# Stepwise editing of a nanobody against a NIPSNAP family protein

The target is a NIPSNAP family protein from Chloroflexota: MICFYSNQRKVNVIYELRIYECFAGKLSNLHDRFANHTMKLFEKQGITNIGYWVTDVGPNSNELTYILGFKDAAHRTKSWENFRNDPEWQKVFEESHADGIIVKNVRNQILIPTPYSPVK

The starting binder is a nanobody, numbered sequentially along its chain: QVQLVESGGGLVQAGGSLRLSCAASGYTDSINILGWFRQAPGKEREGVAAMIMRRGTPLYADSVKGRFTISRDKGKNTVYLQMDSLKPEDTATYYCAALLVSADGTLSFQWGQGTQVTVSS

Folding the sequences together gives this model.
């Protein structure tokens, strides 16, 4: 029956892995923006903060890795639209660039949990 | 889907001026920030000047404030970097760069091919 199986699938959230690579000396600026503003603004728009990491060992130490959660693809699309258009975010974005441009590159992946994942 | 075409680099004596341009084409409504980065041999690529396109807000690195001016053509996605009082330390490859926001909210960067600026002492 599709309805019962669909109930289990409606808790099948999607995740977005994002990796921000910063210019030399700018990672602290990005950390300040996220810690003081961006995480709260994500929650304001219904975006779930899953986790935030720095690279300890790897090819690039000047980056921020984080994961967000969304109910589904439609929720992700609408949430990013609302976030981009939020005047509070726009002010924070402009102010965070007072010392110049922070981010060199951004990569992402949209992820679905496996059935065996502890995070579902 | 966005292409960036740079021009205006060259060789100039210290104290001189150059004007760079970057024309963006394609799905240009997605461009959030448009501007210039530079990379000297043996150094990391660094931001120089950029414009937040929604409001036309200019951003400058401290090292170029007062000497460089970013501007744009109204109604076009072309930005200009006027570089005055050039110093030998400004010698670098200058890259136009755009921060793009796609319709699904995904962020990406697009880079131009680079144009060489050489400032002789």
């Amino acid at each position: 029956m599709i309805c019962f199986y669909s109930n289990q699938r409606k808790v099948n959230v999607i995740y977005e892995l994002r990796i921000y690579e910063c210019f030399a000396g700018k990672l602290s600026n990005l950390h300040d923006r996220f810690a003081n503003h961006t995480m709260k603004l994500f929650e304001k728009q219904g975006i779930t903060n899953i986790g935030y990491w720095v690279t300890d060992v790897g090819p690039n130490s000047n980056e921020l890795t984080y994961i967000l959660g969304f109910k589904d693809a439609a929720h992700r699309t609408k949430s990013w639209e609302n976030f981009r258009n939020d005047p509070e975010w726009q002010k924070v974005f402009e102010e965070s660039h007072a010392d110049g441009i922070i981010v060199k590159n951004v990569r992402n992946q949209i992820l679905i949990p496996t059935p065996y994942s502890p995070v579902k | 889907q966005v292409q960036l075409v740079e021009s205006g680099g060259g060789l100039v004596q210290a104290g001189g001026s150059l004007r760079l341009s970057c024309a963006a084409s394609g799905y240009t409504d997605s461009i959030n920030i448009l501007g210039w980065f530079r990379q000297a041999p043996g150094k990391e690529r660094e931001g120089v000047a950029a414009m937040i396109m929604r409001r036309g807000t200019p951003l400058y690195a401290d090292s170029v404030k007062g000497r460089f001016t970013i501007s744009r053509d109204k109604g076009k996605n072309t930005v200009y970097l006027q570089m005055d009082s050039l110093k030998p330390e400004d010698t670098a490859t200058y890259y136009c760069a755009a921060l793009l926001v796609s319709a699904d909210g995904t962020l990406s960067f697009q880079w131009g091919q680079g144009t060489q600026v050489t400032v002789s002492s």

All structures and binding outcomes described here come from computation, not from experimental measurement.

## Step 1: Leu107 to Ala

The first edit is Leu107 to Ala, in the binder's CDR3, and predicted binding improves greatly. Leucine rests against target strand residues Arg18 and Val106. Alanine retains the Val106 contact and adds a backbone-to-backbone hydrogen bond with it, suggesting that a smaller side chain lets the loop lie closer to the strand.

The pose also shifts. Binder Ile33 gains target Ile101, binder Arg45 and Val101 lose their contacts, and one like-charge pairing (binder Asp62, target Asp99) gives way to another (binder Asp104, target Glu16). This variant becomes the parent sequence.

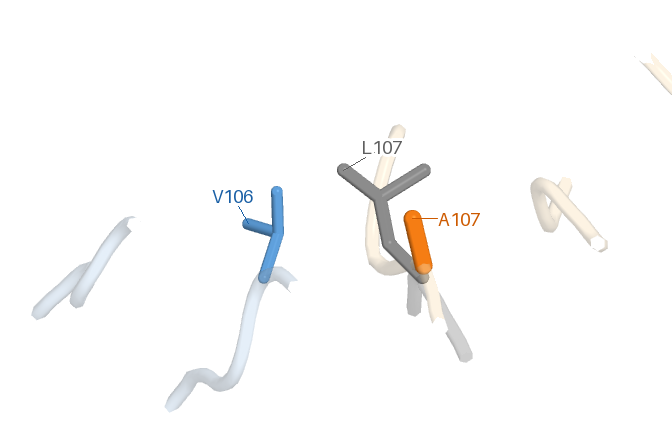
Leu107 to Ala beside target Val106, with the old binder overlaid on the new pose, the old side chain gray, the new one orange and the target residue blue. These views use one predicted model apiece and draw its polar contacts as dashes; the description keeps to bonds found in a majority of the models.

## Step 2: Asp104 to Met

Against the parent sequence, Asp104 to Met in CDR3 likely ties on predicted binding. Methionine gives up a salt bridge to target Arg76 and a hydrogen bond to target Asn108, but removes the negative charge near target Glu16 and reaches target Thr77. These effects may cancel. The edit is not kept.

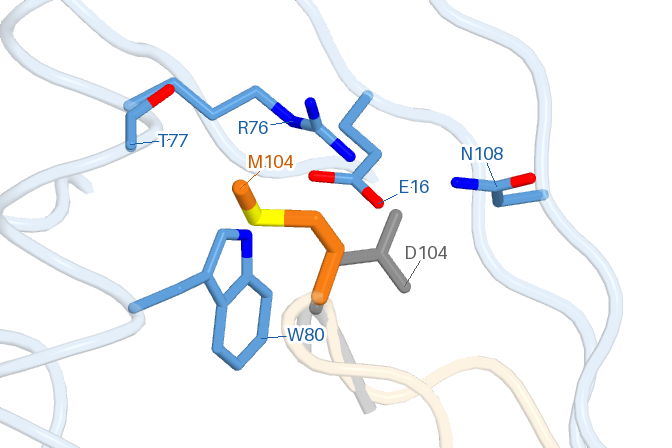
Asp104 to Met, with target Glu16, Arg76, Thr77, Trp80 and Asn108.

## Step 3: Pro58 to Thr, Thr106 to Gly and Phe109 to Trp

The variant with Pro58 to Thr in CDR2 and Thr106 to Gly and Phe109 to Trp in CDR3 roughly keeps its predicted affinity. Position 58 has no lasting target contact in either form. Gly106 only grazes target Val106 and Asn108, whereas threonine sits against the latter. Trp109 preserves the contacts with target Phe23, Ile101 and Lys104 and adds hydrogen bonds to the backbone of target Val103 and Lys104. The step cannot separate these contributions, and the parent sequence stands.

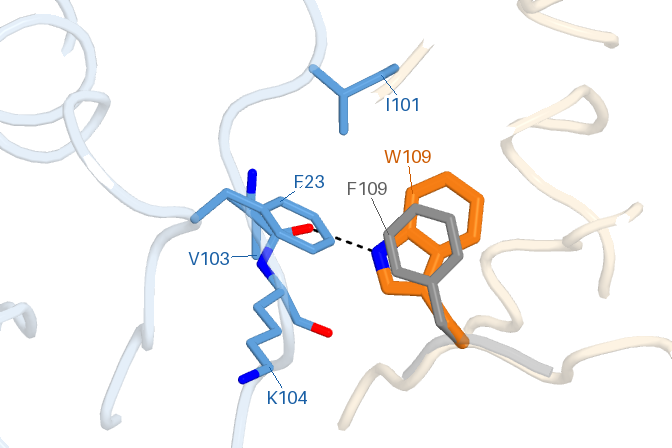
Phe109 to Trp, with target Phe23, Ile101, Val103 and Lys104.

## Step 4: Ile33 to Met, Thr106 to Gly and Ala107 to Ser

For Ile33 to Met, Thr106 to Gly and Ala107 to Ser together, the computed consequence for complex formation is a large loss. In CDR1, the branched Ile33 fits against target Phe93 and Ile101, which the more flexible methionine only brushes. Gly106 again makes light contact, and Ser107 retains the backbone hydrogen bond to target Val106. Looser hydrophobic packing at 33 or a hydroxyl beside the valine could be responsible, but neither is isolated. The edits are discarded.

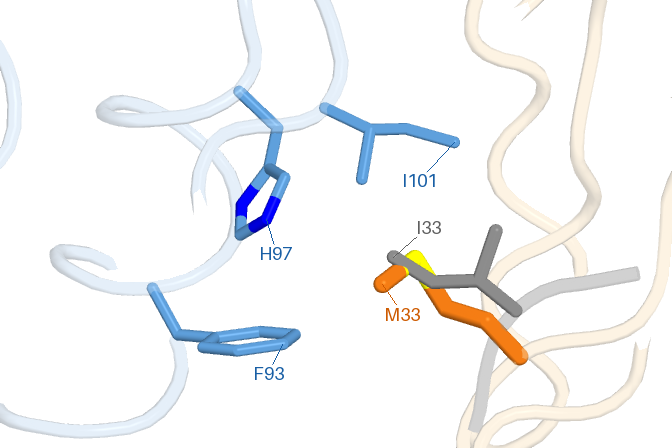
Ile33 to Met, with target Phe93, His97 and Ile101.

## Step 5: Ala107 to Phe

The edit examined here is Ala107 to Phe, and predicted binding worsens sharply. The complex cannot be modelled reliably, so no new contacts can be assigned. Given the advantage of alanine over leucine, a plausible reading is that bulk prevents CDR3 from pairing with the backbone of target Val106. Ala107 stays.

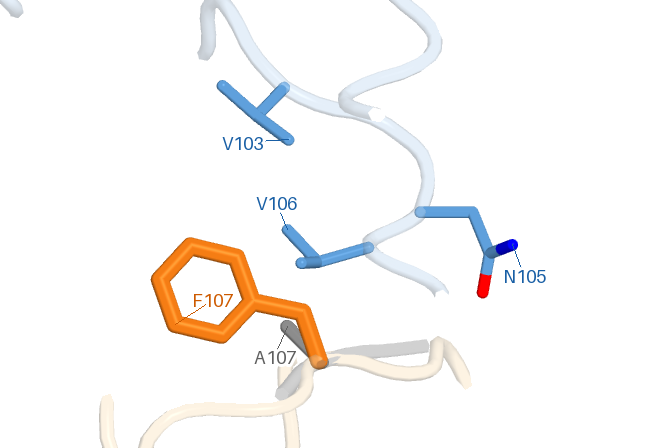
Ala107 to Phe, with target Val103, Asn105 and Val106.

## Step 6: Ile33 to Tyr

Against the parent sequence, Ile33 to Tyr is predicted to lose heavily on binding. The binder's placement again becomes uncertain. The space that isoleucine occupies beside target Phe93 and Ile101 may not accommodate a large ring with a polar tip. Ile33 is retained.

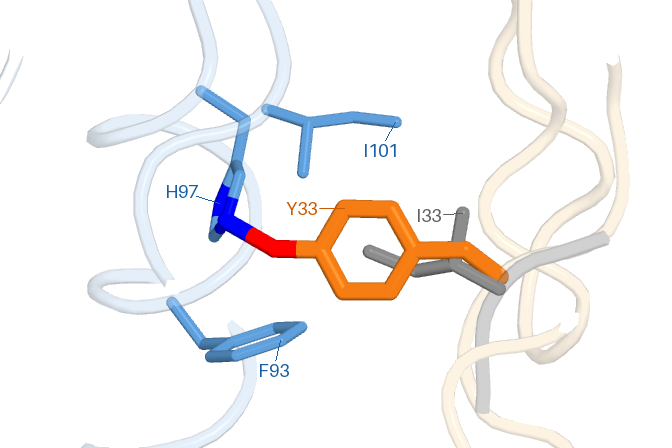
Ile33 to Tyr, with target Phe93, His97 and Ile101.

## Step 7: Asp104 to Glu

The Asp104 to Glu variant keeps about the same modelled affinity. The longer acid preserves the salt bridge to target Arg76 and avoids target Glu16, but loses the hydrogen bond to target Asn108. Since methionine also ties, a negative charge appears dispensable here. The parent sequence is unchanged.

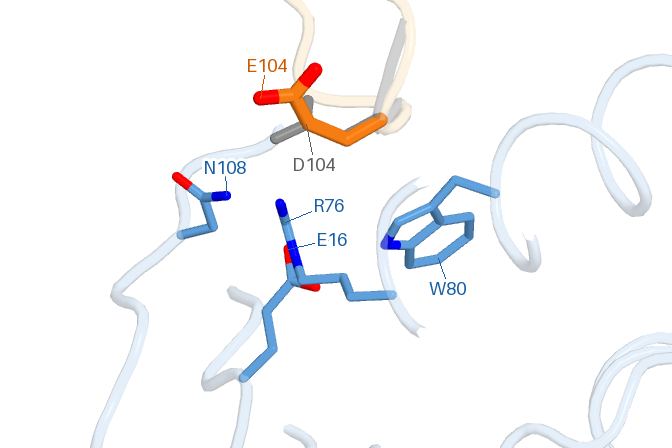
Asp104 to Glu, with target Glu16, Arg76, Trp80 and Asn108.

## Step 8: Thr57 to Glu, Ala103 to Gly and Gly105 to Trp

Combining Thr57 to Glu, Ala103 to Gly and Gly105 to Trp brings a predicted loss in complex formation. In CDR2, Glu57 replaces a hydrogen bond to target Glu94 with a nearby like charge. In CDR3, positions 103 and 105 keep their backbone hydrogen bonds to target Arg84 and Arg18, respectively, and the tryptophan adds contacts with target Trp80, Arg84, Trp89 and Phe93. Charge repulsion may outweigh the extra packing, although no single edit can be blamed. None is carried forward.

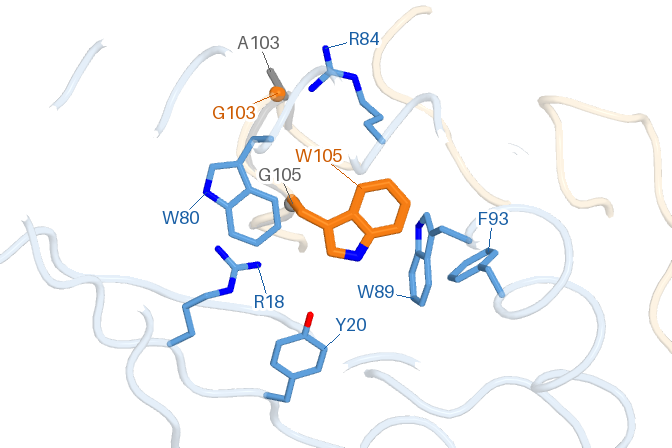
Gly105 to Trp and Ala103 to Gly, with target Arg18, Tyr20, Trp80, Arg84, Trp89 and Phe93.

## Step 9: Ile52 to Val

This step concerns Ile52 to Val in CDR2, and computed binding worsens. Both side chains meet target helix residues Phe93 and Glu94, so the contacts do not explain the difference. Valine, one carbon smaller, may fill the space less completely. Ile52 stays.

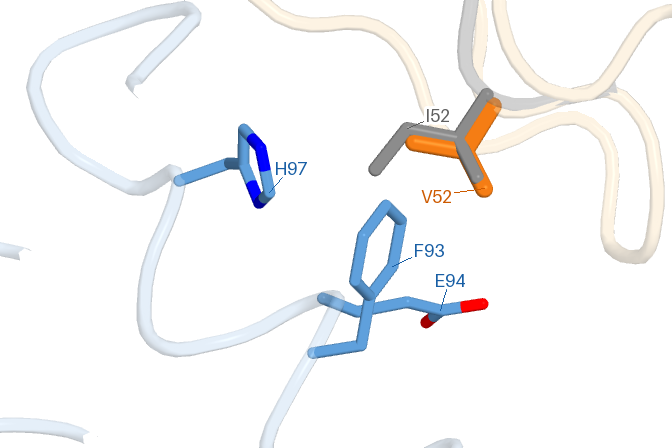
Ile52 to Val, with target Phe93, Glu94 and His97.

## Step 10: Phe109 to Trp

Against the parent sequence, Phe109 to Trp alone likely wins on predicted binding. Tryptophan lies against target Phe23, Ile101 and Lys104, as phenylalanine does, and adds a hydrogen bond to the backbone of target Val103. Its indole offers a donor that a phenyl ring lacks, which probably explains the gain, even though binder Ile33 loses touch with target Ile101. The companion edits in step 3 apparently masked this benefit. Trp109 joins the parent sequence.

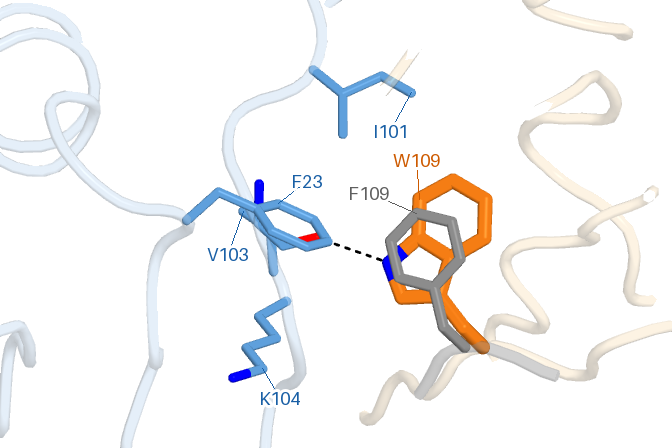
Phe109 to Trp, with target Phe23, Ile101, Val103 and Lys104.

## Step 11: Leu34 to Arg

The Leu34 to Arg variant is expected to keep roughly the same affinity. This CDR1 position does not engage the target consistently with either side chain. Nearby, binder Ile33 gains contact with target Phe93 and Ile101, while binder Asn32 loses the former and binder Phe37 the latter. Packing seems merely redistributed, and the edit is dropped.

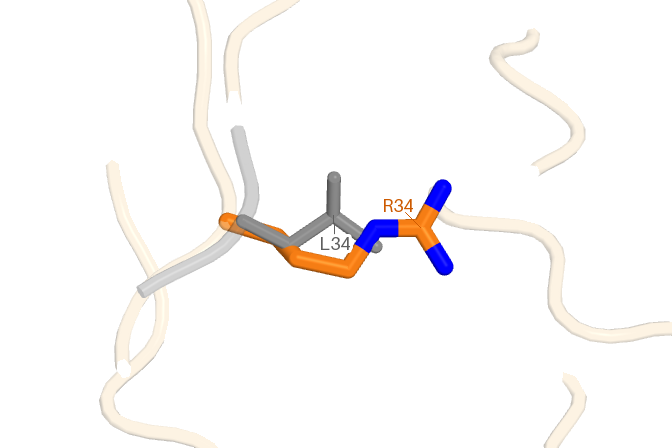
Leu34 to Arg, with no target residue near enough to draw.

## Step 12: Thr57 to Ser

For Thr57 to Ser, the modelled effect on complex formation is negligible. Serine keeps the hydrogen bond to target Glu94 and settles against that residue. Binder Arg55 gains a salt bridge to the same glutamate, and binder Leu59 reaches target Gly100. Either hydroxyl side chain seems to suit this acidic neighbor, and the added contacts bring no clear benefit. The parent sequence keeps Thr57.

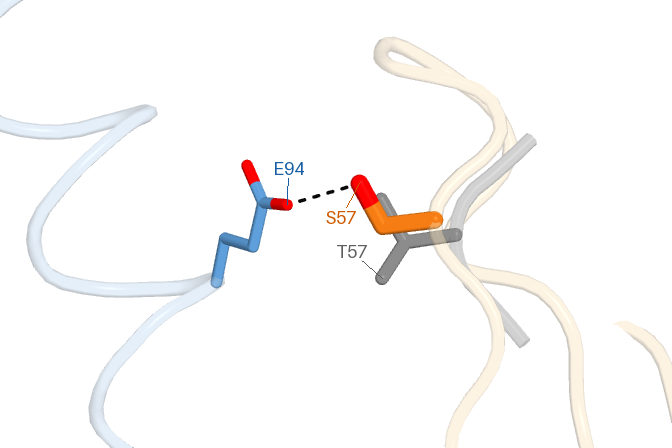
Thr57 to Ser, with target Glu94.

## Step 13: Arg54 to Ser, Arg55 to Phe and Thr106 to Ser

Here the edits are Arg54 to Ser, Arg55 to Phe and Thr106 to Ser, and predicted binding worsens. In CDR2, Ser54 no longer reaches target Gln90, while Phe55 lies against target Gln90 and Glu94. In CDR3, Ser106 only skims target Val106 and Asn108. Removing positive charge near target Glu94 is a plausible cause, though it is not tested separately. The edits are rejected.

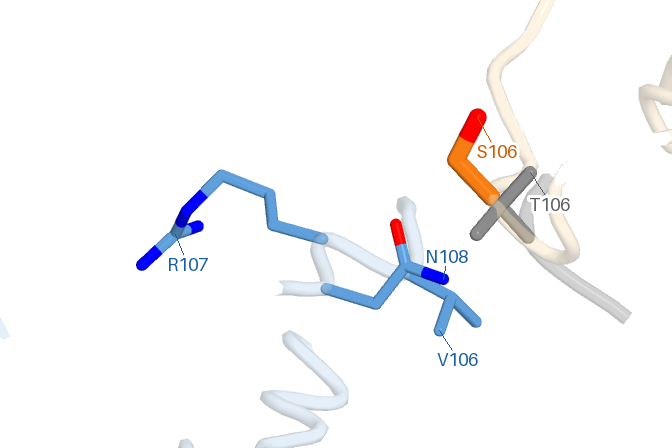
Thr106 to Ser, with target Val106, Arg107 and Asn108.

## Step 14: Leu99 to Phe

Against the parent sequence, Leu99 to Phe in CDR3 likely ties on computed binding. Leucine has no persistent partner, whereas the larger ring reaches target Val103. Binder Asp104 meanwhile loses its packing against target Arg76 and Trp80, possibly offsetting the new hydrophobic contact. The parent sequence stands.

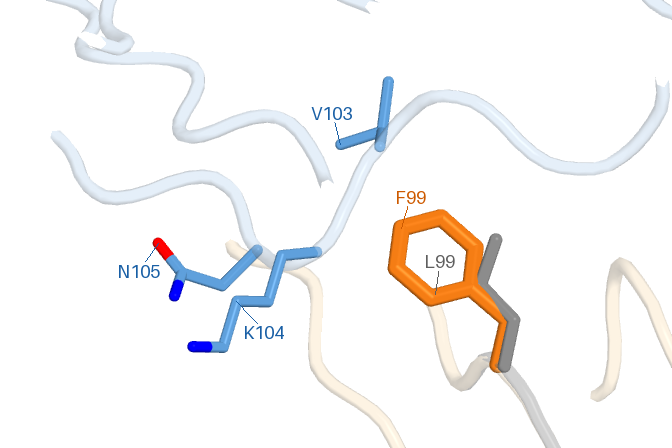
Leu99 to Phe, with target Val103, Lys104 and Asn105.

## Step 15: Asp29 to Ser

The Asp29 to Ser variant essentially keeps its predicted affinity. Neither residue holds a contact with the target, so the charge at this CDR1 position seems to matter little. The edit is not kept.

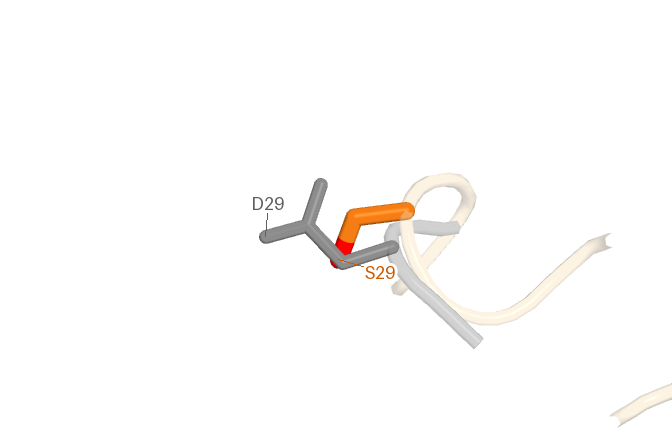
Asp29 to Ser, with no target residue near enough to draw.

## Step 16: Thr57 to Ser, Leu99 to Phe and Thr106 to Gly

Combining Thr57 to Ser, Leu99 to Phe and Thr106 to Gly brings a predicted gain in complex formation. Ser57 hydrogen-bonds to and rests against target Glu94, Phe99 meets target Val103, and Gly106 keeps only glancing contact with target Val106 and Asn108. Binder Arg54 gains a hydrogen bond to target Asn85, and binder Arg55 reaches target Gln90. Binder Asp104 leaves the like charge of target Glu16, while backbone hydrogen bonds from binder Ala103 to target Arg84 and from binder Asp104 to target Arg18 are lost.

Similar changes around Asp104 accompany every step that replaces Thr106, suggesting that a smaller residue there lets the loop resettle. However, Ser57 and Phe99 each tie alone and Gly106 is never tested alone, so the gain belongs to the combination. All three enter the parent sequence.

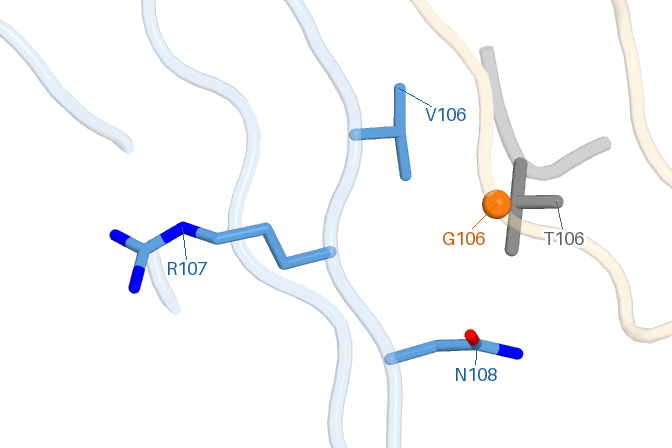
Thr106 to Gly, with target Val106, Arg107 and Asn108.

## Step 17: Gly105 to Leu

This step examines Gly105 to Leu in CDR3, and predicted binding holds. The backbone hydrogen bond to target Arg18 persists, and leucine adds a contact with target Trp80. As with tryptophan in step 8, a side chain fits here without evidence that it helps. Gly105 stays.

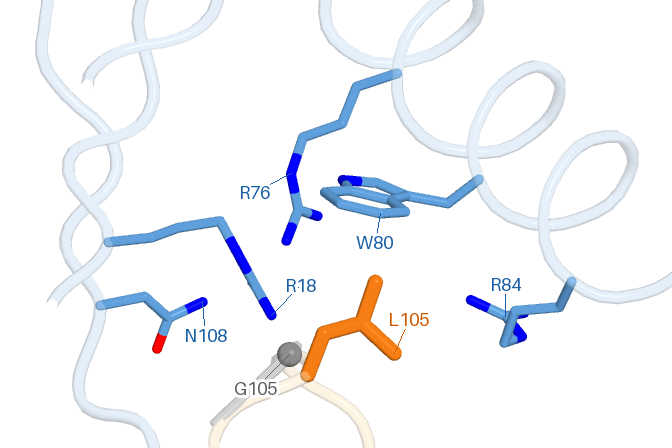
Gly105 to Leu, with target Arg18, Arg76, Trp80, Arg84 and Asn108.

## The final design

The best design, from step 16, carries Thr57 to Ser, Leu99 to Phe, Thr106 to Gly, Leu107 to Ala and Phe109 to Trp. It is predicted to bind far better than the starting nanobody, and its interface is modelled with confidence.

Final sequence: QVQLVESGGGLVQAGGSLRLSCAASGYTDSINILGWFRQAPGKEREGVAAMIMRRGSPLYADSVKGRFTISRDKGKNTVYLQMDSLKPEDTATYYCAAFLVSADGGASWQWGQGTQVTVSS

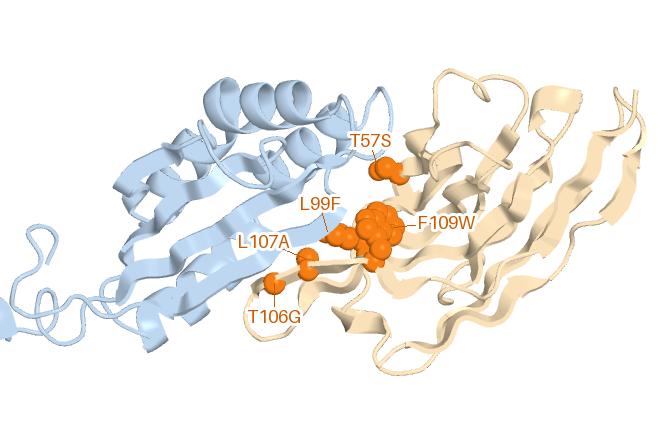
The final complex, with the target pale blue, the binder pale orange and the side chains that differ from the start as orange spheres.

## What the predictions favor for this target

Along the target strand bearing Val106, the predictions favor a CDR3 that can make backbone hydrogen bonds. Binder position 107 does best with a small nonpolar residue, alanine. Position 109 prefers tryptophan, which covers target Phe23 and Ile101 while bonding to the backbone of target Val103. Binder Phe99, Gly106 and Ser57 are favored as a set.

Against the helix bearing target Phe93 and Glu94, they favor isoleucine at binder positions 33 and 52. Less directly, they support a small hydroxyl residue at 57 and keeping the arginines at 54 and 55.

They disfavor bulk at binder position 107, tyrosine at 33 and shortening Ile52. Grouped edits also caution against methionine at 33, serine at 107 and an acidic residue beside target Glu94. The single edits tried at binder positions 29, 34, 104 and 105 leave predicted binding about level, so an added contact is not in itself a sign of a better design.